# A helical minibinder against S-methyl-5-thioribose-1-phosphate isomerase

The starting design was an 89-residue minibinder that laid its second and third helices against a largely helical patch of its target, S-methyl-5-thioribose-1-phosphate isomerase from a Rhodospirillaceae bacterium.

Target sequence, possibly a single domain of the enzyme: MKVFGKPMRTIWPTQDGEAVEIIDQTKLPFDLEIVCLETVDEAAKAIFDMLVRGAPLIGATAAYGMALAMKNDTSDASLDYAYKTLFKSRPTAVNLRWAIDDLKALLAPLPTDARNKAAWHRVSMNVVVQLAENTFVIS

Starting binder: DEVSSEERIEQLEELFEELIELAAEARRGGGSREELREDFLEIAREFAEIMDEIFRRVDSKDIEAVFDLAEDFLRAARIFLALFARRRQ

The predicted pose of the binder on its target:
């Protein structure tokens, strides 16, 4: 994505790994506003309100939403809540569905104390692979 | 059936070393953009497959060492992608 003529990432984890930052695309091109997502509910709201657009970014935001949920509460109840909440934010988005299904399949059989790091790793790997496949490679 | 936890960690370490070498090649201006992209994807996908095997077995005794290595791999991957993004050919 280009913002003010510069290539820019549209979603990234904070340095401390406690949150995820996005560009509020409802404000572009007039304002560059960065929004911090600390909870799965905030990630779902960002998807529902279209702060993030395009199938790849919606999928990435949903995946980060699952990781944020596990960071806050690793229980099965939290996992189920995160899945349902993210699904409801955009139920017809195929990339969202794929992302939350992938994370749920990974996390459900894991011990709860491994869920946070496993979720964060899976999301981060998916993002770096996707970047190599789809962005900045065509000249 | 008998691939040990230690063997999986060794495989991850080898892939990490391959990524470091790929990043060094990119820094030197070696390889075409398409070759660098293909090599990165091969390394990253294989790393992800081994991690998935570790998660599925749930019997890994050295889970912290695995995650420490995975974090190093991701740091190197981000460095590579930054170098790659600056390539014009």
């Amino acid at each position: 994505m280009k913002v003010f003529g510069k290539p820019m990432r549209t979603i990234w984890p904070t340095q401390d790994g406690e949150a995820v930052e996005i560009i509020d695309q409802t404000k572009l091109p007039f304002d560059l506003e960065i929004v911090c997502l600390e909870t799965v509910d905030e990630a779902a709201k960002a998807i529902f309100d279209m702060l993030v657009r395009g199938a790849p970014l919606i999928g990435a935001t949903a995946a980060y939403g699952m990781a944020l949920a596990m960071k806050n509460d690793t229980s099965d109840a939290s996992l189920d809540y995160a899945y349902k909440t993210l699904f409801k934010s955009r139920p017809t988005a195929v990339n969202l569905r794929w992302a939350i299904d992938d994370l749920k399949a990974l996390l459900a059989p894991l011990p709860t104390d491994a869920r946070n790091k496993a979720a964060w790793h899976r999301v981060s790997m998916n993002v770096v692979v996707q970047l190599a496949e789809n962005t900045f490679v065509i000249s | 059936d008998e691939v040990s936890s230690e063997e999986r960690i060794e495989q991850l370490e080898e892939l990490f070393e391959e990524l470091i070498e790929l990043a060094a090649e990119a820094r030197r201006g070696g390889g075409s953009r398409e070759e660098l992209r293909e090599d990165f994807l091969e390394i990253a996908r294989e790393f992800a497959e081994i991690m998935d095997e570790i998660f599925r077995r749930v019997d890994s005794k050295d889970i912290e060492a695995v995650f420490d290595l995975a974090e190093d791999f991701l740091r190197a991957a981000r460095i590579f992608l930054a170098l790659f993004a600056r390539r014009r050919q």

Residues numbered above 100 all belong to the target. At one end of the site, binder F40, L41 and L81 covered a nonpolar patch around target V128, V129 and A132. In the middle, F47, F73 and L74 gathered around M125, while at the other end F55 and F67 met A118 and V58 reached the target loop at P111. Salt bridges joined binder R45, D52 and E64 to target E133, R122 and K117, respectively.

All structures and mutational effects described here came from computational prediction, and none was measured. Each mutant was built on the best design so far, called the reference, and compared with it.

## The two ends of the site

Following R33M, F73L and L81M, the target was predicted to be bound far worse than by the starting design. Binder F73 had rested on target M125, and L81 on V128, L131 and A132, whereas R33 had only grazed the target. The mutant could not be placed reliably, so the damage could not be traced to any one contact.

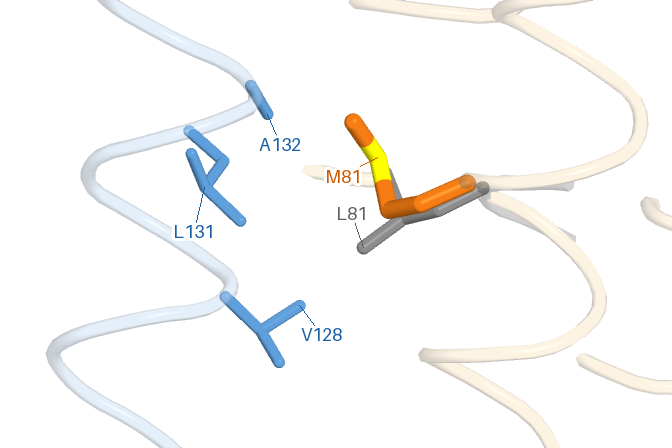
Binder mutation L81M beside target V128, L131 and A132, with the old side chain in gray, the new one in orange and the target residues in blue. Dashes in these pictures mark polar contacts in a single prediction; the text follows the consensus of the predictions, so the two can differ.

For the L41K, V58L and E64K mutant, the computed interface was far weaker, with no dependable binding arrangement. L41K put a charge where leucine had covered target V129 and A132, and E64K turned the acidic partner of K117 into a like charge. Either could have been costly, and any effect of V58L was hidden. The starting design remained the reference.

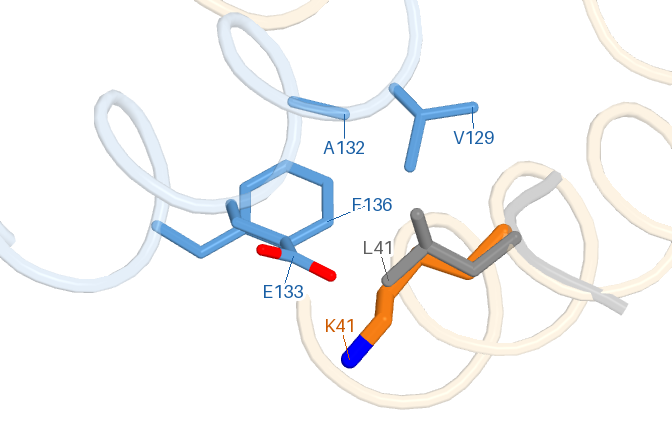
Binder mutation L41K beside target V129, A132, E133 and F136.

The Q11M, A44V and F55Y mutant looked like a better binder than the reference in the prediction. Binder A44 had hardly reached the target, but the larger valine packed against V129. Y55 kept the old ring's contacts with L106 and A118 and exchanged H121 for L110, while M11 made no steady contact. Around target H121, binder F67 and E71 took over from F47 and M51. Fuller packing at both ends may explain the gain, although no mutation was isolated. All three were carried forward in the new reference.

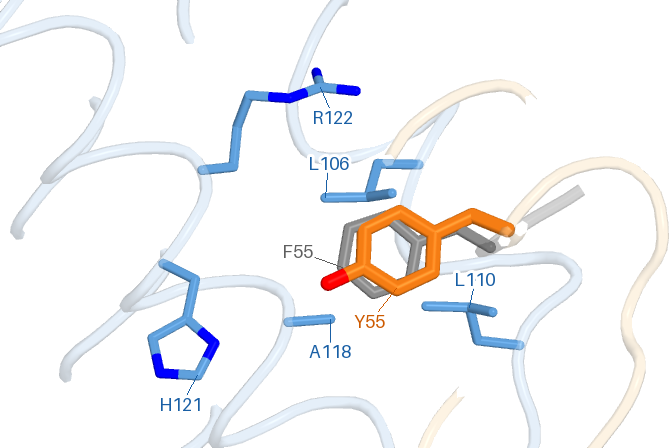
Binder mutation F55Y among target L106, L110, A118, H121 and R122.

With R37W and L81W, the target was expected to be held far less well than by this new reference. Binder W37 touched A132 much as arginine had. W81, however, left the leucine's place against V128, L131 and A132 and lay against T135, and Y55 lost L110. The indole was probably too large for the space that leucine had filled.

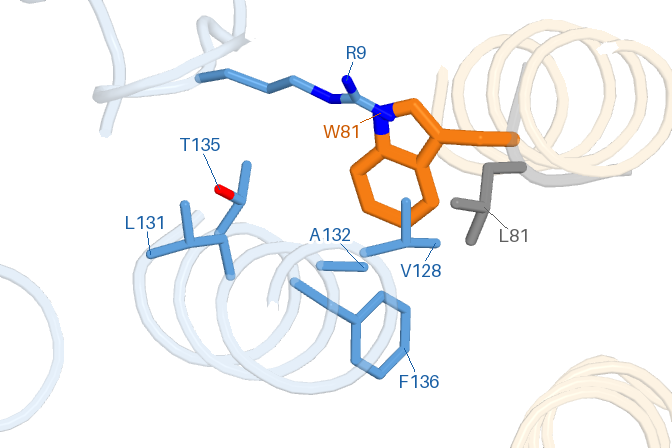
Binder mutation L81W with target R9, V128, L131, A132, T135 and F136.

## Around target H121 and M125

For the R33H and E71D mutant, the modelled interface bound about as well as that of the reference. Binder position 33 went from a glancing contact to no steady one. D71 preserved the glutamate's hydrogen bond to target H121 and traded packing on that ring for a salt bridge with K117. Exposed ion pairs often add little because water competes for both charges. Neither mutation was kept.

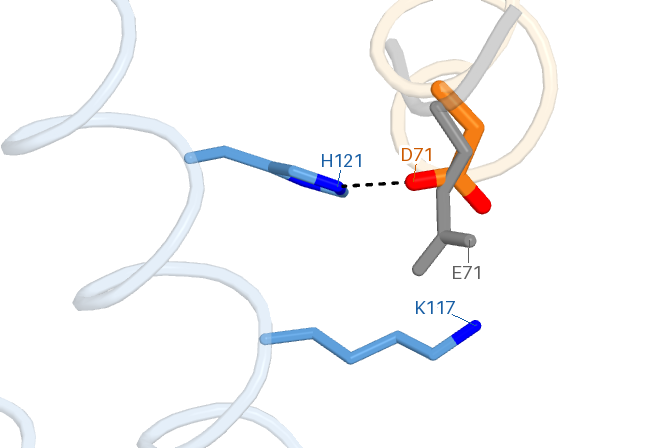
Binder mutation E71D beside target K117 and H121.

The F47R, F67R and F73L mutant appeared in the calculation to be a far worse binder, and its position on the target was uncertain. Binder F47 and F73 had flanked M125, while F67 had spanned A114, K117, A118 and H121. Removing these rings presumably stripped away nonpolar packing, and the arginines brought positive charge toward a helix already bearing K117 and R122.

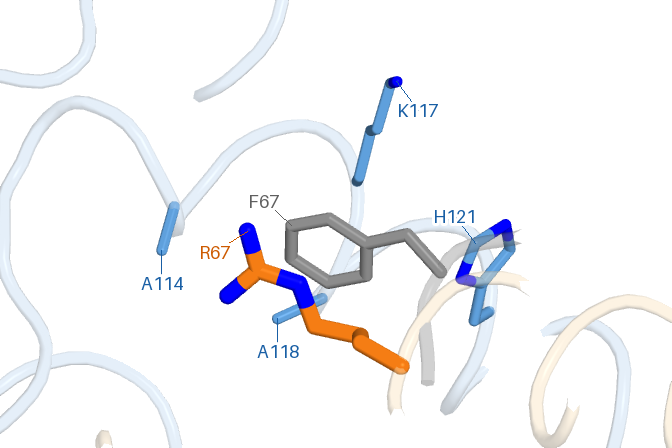
Binder mutation F67R, with the mutant laid onto the earlier design's pose, beside target A114, K117, A118 and H121.

After F40L, A70E and L74F, predicted binding fell far below that of the reference, and no trustworthy complex emerged. Binder F40 had covered target V128 and A132, A70 had sat against H121, and L74 had lain along H121, S124, M125 and V128. A charged glutamate may have fitted poorly in an alanine's space, but the reshaping of the two hydrophobic side chains could also have contributed.

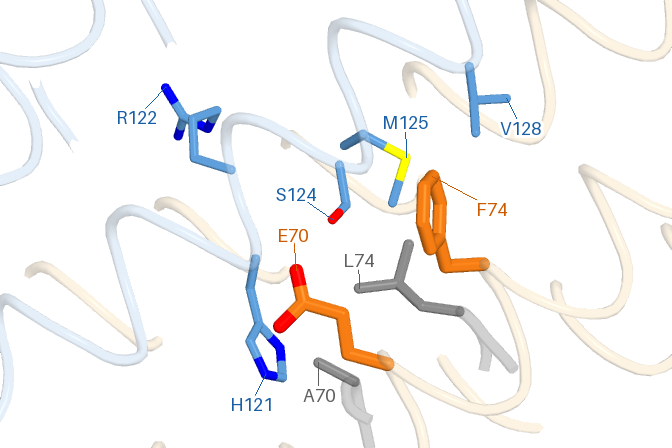
Binder mutations L74F and A70E with target H121, R122, S124, M125 and V128.

For the L41I, D52N and Y55F mutant, the interface was predicted to bind worse. Binder I41 retained the leucine's partners, but neutral N52 gave up the salt bridge to target R122, and F55 only brushed L106, L110 and A118, where tyrosine had packed. New contacts from V44 and A48 to M125 did not compensate. The losses suggested that the charge at 52, the tyrosine at 55, or both were useful.

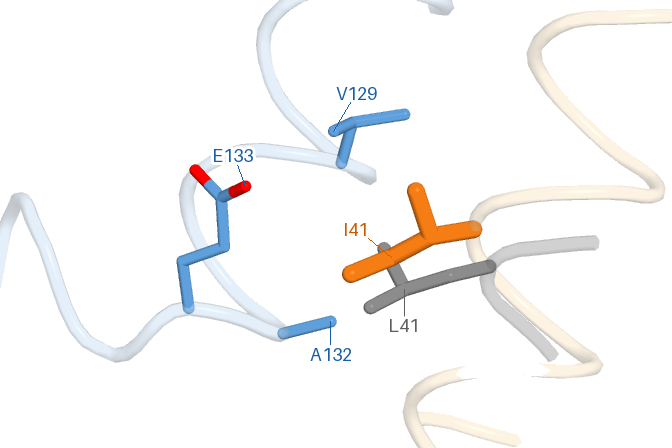
Binder mutation L41I beside target V129, A132 and E133.

## From the nonpolar patch to the target loop

The F40Y, L41Y and D52Q mutant was modelled as a far worse binder, with no reliable placement. Binder F40 and L41 had covered the patch around target V128, V129 and A132. Tyrosines there would bring hydroxyl groups to a mostly nonpolar surface and add considerable bulk at 41, while glutamine could not form the salt bridge with R122. Any of these might have mattered.

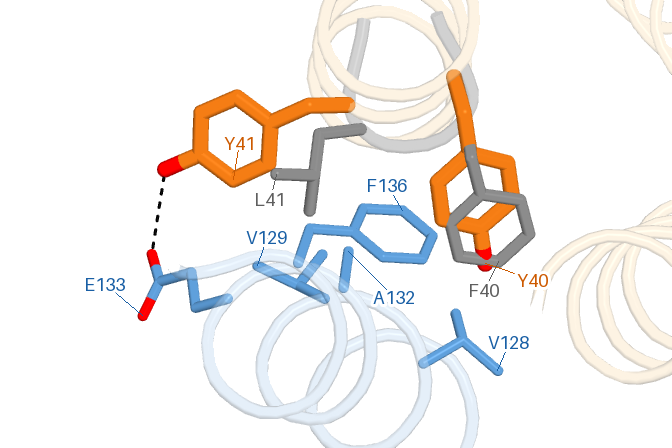
Binder mutations L41Y and F40Y with target V128, V129, A132, E133 and F136.

Following R37I, E71D and L74E, the target was expected to be bound far more weakly. Binder I37 kept A132 and added F136, and D71 held on to H121. E74, by contrast, retained only S124 of the leucine's partners, losing H121, M125 and V128, and F47 also came away from M125. A carboxylate in the hydrophobic centre was the likeliest cause, since burying it means shedding tightly held water.

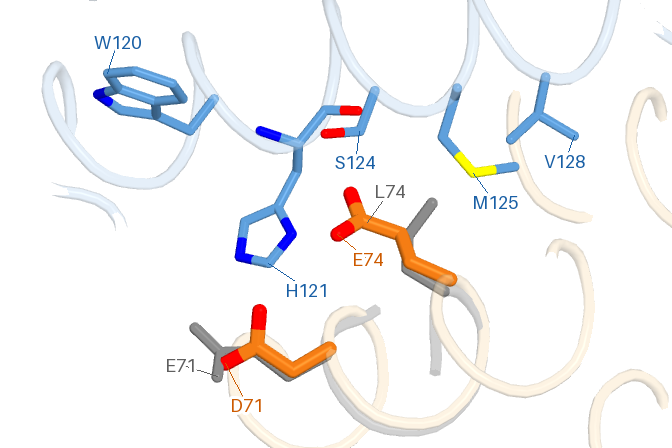
Binder mutations L74E and E71D with target W120, H121, S124, M125 and V128.

For the F16L and V58L mutant, the computed interface bound better than that of the reference. In the binder loop, V58 had touched target P111, whereas the longer leucine settled against L110, which Y55 also contacted. This may have consolidated a small hydrophobic cluster at the edge of the site. Position 16, in the first helix, had no steady target contact before or after, though an indirect effect remained possible. Both mutations entered the reference.

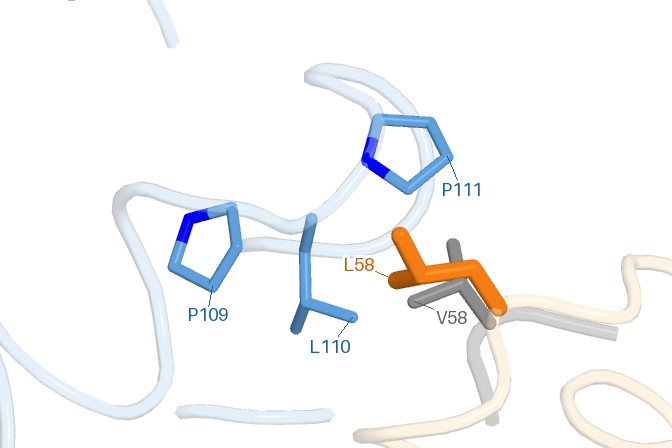
Binder mutation V58L beside target P109, L110 and P111.

## Along the face of the target helix

The A48R, L74F and A77V mutant looked like a worse binder than the updated reference when modelled. Binder R48 reached target M125 and hydrogen-bonded to N126, F74 kept H121, S124 and M125, and V77 stayed on V128. Elsewhere, packing was lost between M51 and M125, E71 and H121, and L81 and V128. The three enlarged side chains may have propped their neighbours away from the target.

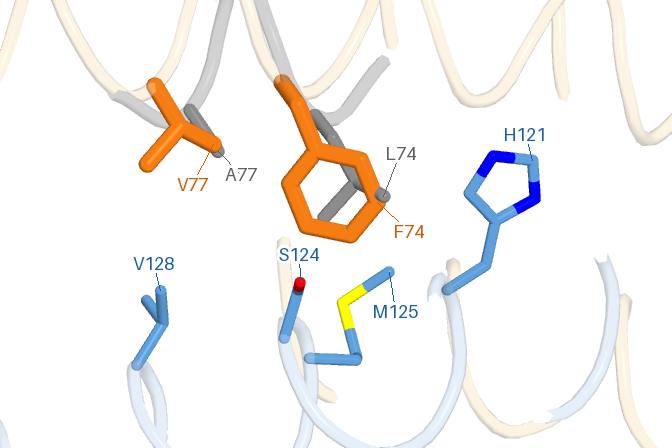
Binder mutations L74F and A77V with target H121, S124, M125 and V128.

With L41D, F67I and L81Y, the predicted hold on the target became far weaker. Binder D41 lost the leucine's contacts with V129, A132 and E133, and the nearby salt bridge from R45 to E133 disappeared. I67 no longer reached A118, and Y81 kept only L131. Packing thus thinned at both ends, and repulsion between D41 and E133 may have added to the cost.

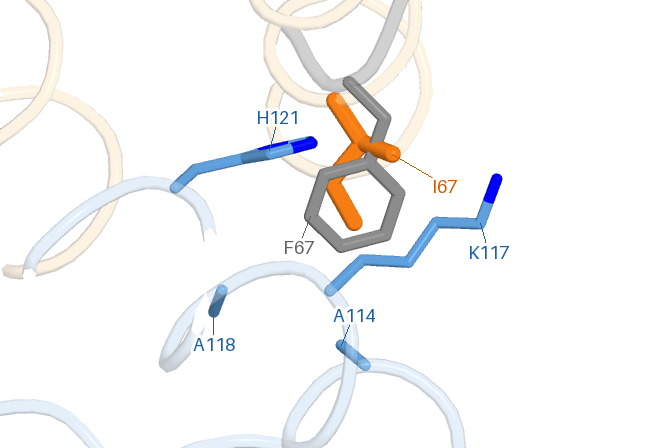
Binder mutation F67I beside target A114, K117, A118 and H121.

For the L41I, E42S and E71D mutant, predicted binding was essentially unchanged, and the reference stood. Binder I41 covered target V129, A132 and E133 as leucine had, consistent with their similar size and nonpolar character. Position 42 stayed clear of the target, and D71 paired with K117 while keeping the hydrogen bond to H121.

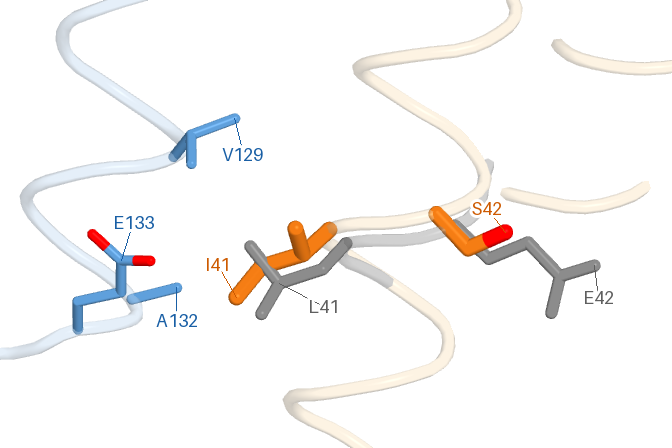
Binder mutations L41I and E42S with target V129, A132 and E133.

The A48I and E71D mutant seemed neither better nor worse than the reference in the calculation. Binder I48 packed against target M125, which alanine had scarcely reached, but M51 lost its own contact with that methionine. One contact had apparently replaced another. D71 again kept the hydrogen bond to H121, and neither mutation was retained.

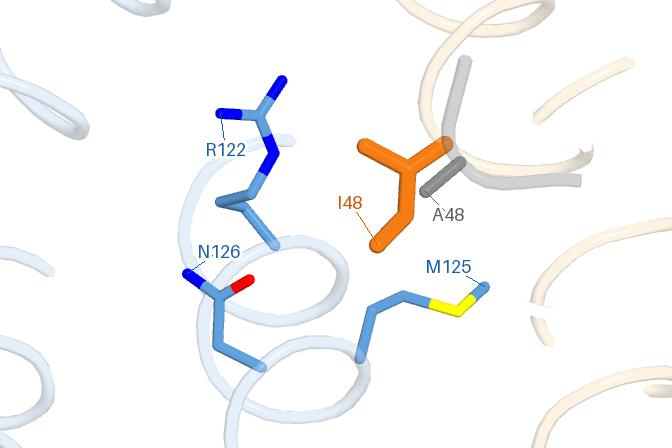
Binder mutation A48I beside target R122, M125 and N126.

Following L41I, A48I and R87L, the target was predicted to be bound about as well as by the reference, which stayed in place. Binder I48 reached R122 and M125, but I41 lacked the contact with A132 and Y55 lost A118. Position 87 made no steady contact in either form. The small gains and losses may have cancelled.

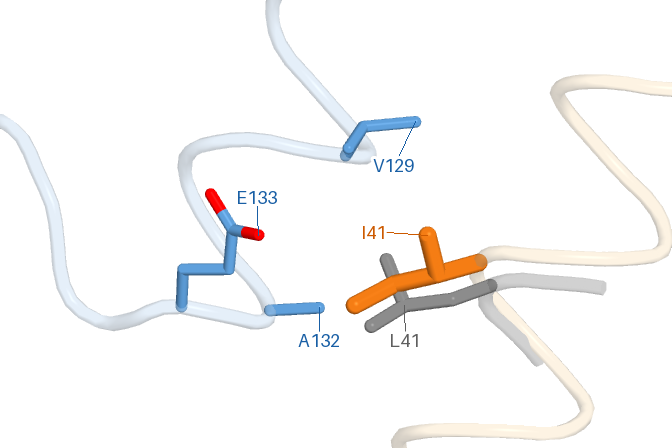
Binder mutation L41I with target V129, A132 and E133.

## The rim of the interface and beyond

For the V44P and Y55L mutant, the modelled interface bound far worse. Binder L55 retained target L106 but not L110 or A118, which the tyrosine had spanned. P44 touched V128 and V129, yet F40 lost the former and L41 the latter. Proline lacks the backbone hydrogen needed for regular helical bonding, so it may have distorted the second helix while the smaller residue at 55 weakened the rim.

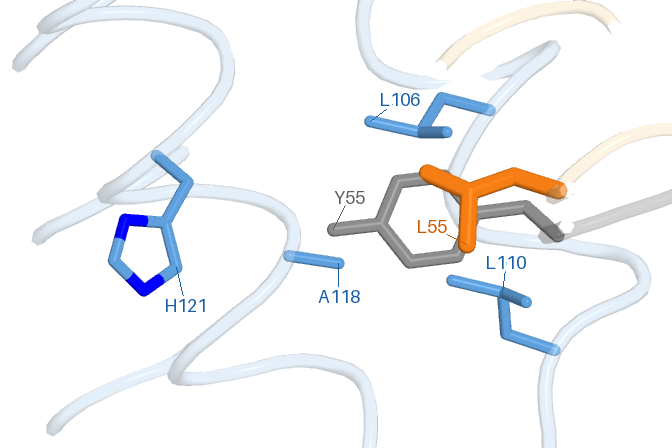
Binder mutation Y55L among target L106, L110, A118 and H121.

The E2N and K61N mutant looked about equal to the reference in predicted binding and was not adopted. Neither binder position had a steady target contact before or after. Elsewhere, M51 lost M125, L58 lost L110, and E71 lost its hydrogen bond to H121. The contacts did not explain why these losses carried no evident cost.

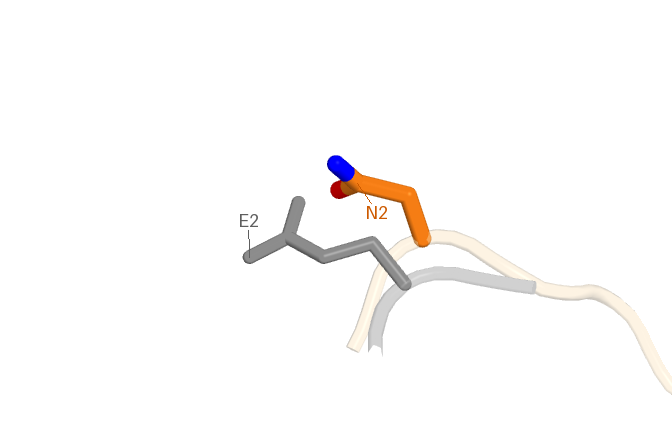
Binder mutation E2N, with no target residue near enough to be drawn.

After E14D, L41I and R56A, the target was expected to be bound much as before. Binder positions 14 and 56 lay outside the interface in both designs. I41 preserved the contacts with target V129, A132 and E133, and V44 gained M125 without a discernible benefit. These mutations were not carried forward.

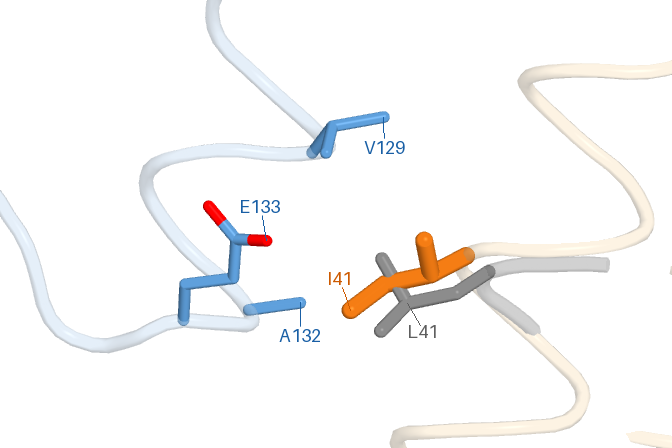
Binder mutation L41I next to target V129, A132 and E133.

## The interface as a whole

The best design carried Q11M, F16L, A44V, F55Y and V58L. It was predicted to bind better than the starting design, and its interface was modelled with confidence.

Final binder: DEVSSEERIEMLEELLEELIELAAEARRGGGSREELREDFLEIVREFAEIMDEIYRRLDSKDIEAVFDLAEDFLRAARIFLALFARRRQ

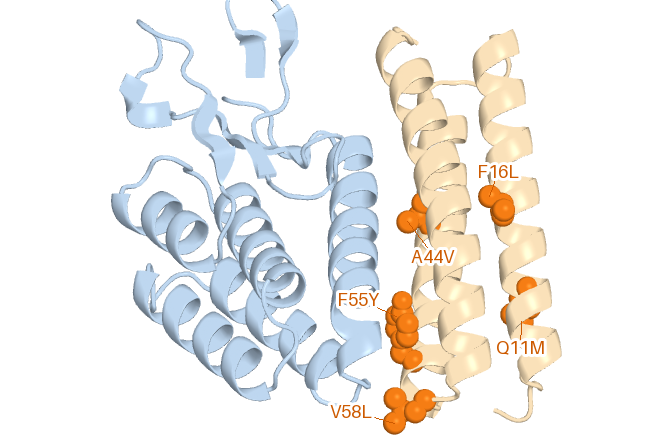
The final complex, with the target in pale blue, the binder in pale orange and the side chains that differ from the start as orange spheres.

The predictions favored a continuous, closely fitted hydrophobic face. Binder F40, L41, V44, A77 and L81 covered the patch around target V128, V129 and A132, with isoleucine tolerated at 41. F47, M51, F73 and L74 surrounded M125, and a small A70 sat against H121. Aromatic F67 and Y55 covered the region around A118, with Y55 and L58 reaching L110. At the margins, the favored design paired R45 with E133 and D52 with R122, and either acidic residue at 71 could hydrogen-bond to H121.

Because the mutations came in groups, these preferences remained inferences. Taken together, the predictions argued against new charges at binder positions 41, 47, 67, 70 and 74, large aromatics at 41, 74 and 81, proline within the second helix, and loss of the acid at 52. They favored medium-sized aliphatic side chains at 41, 74 and 81, aromatic rings at 40, 47, 55, 67 and 73, and complementary charges kept to the edges.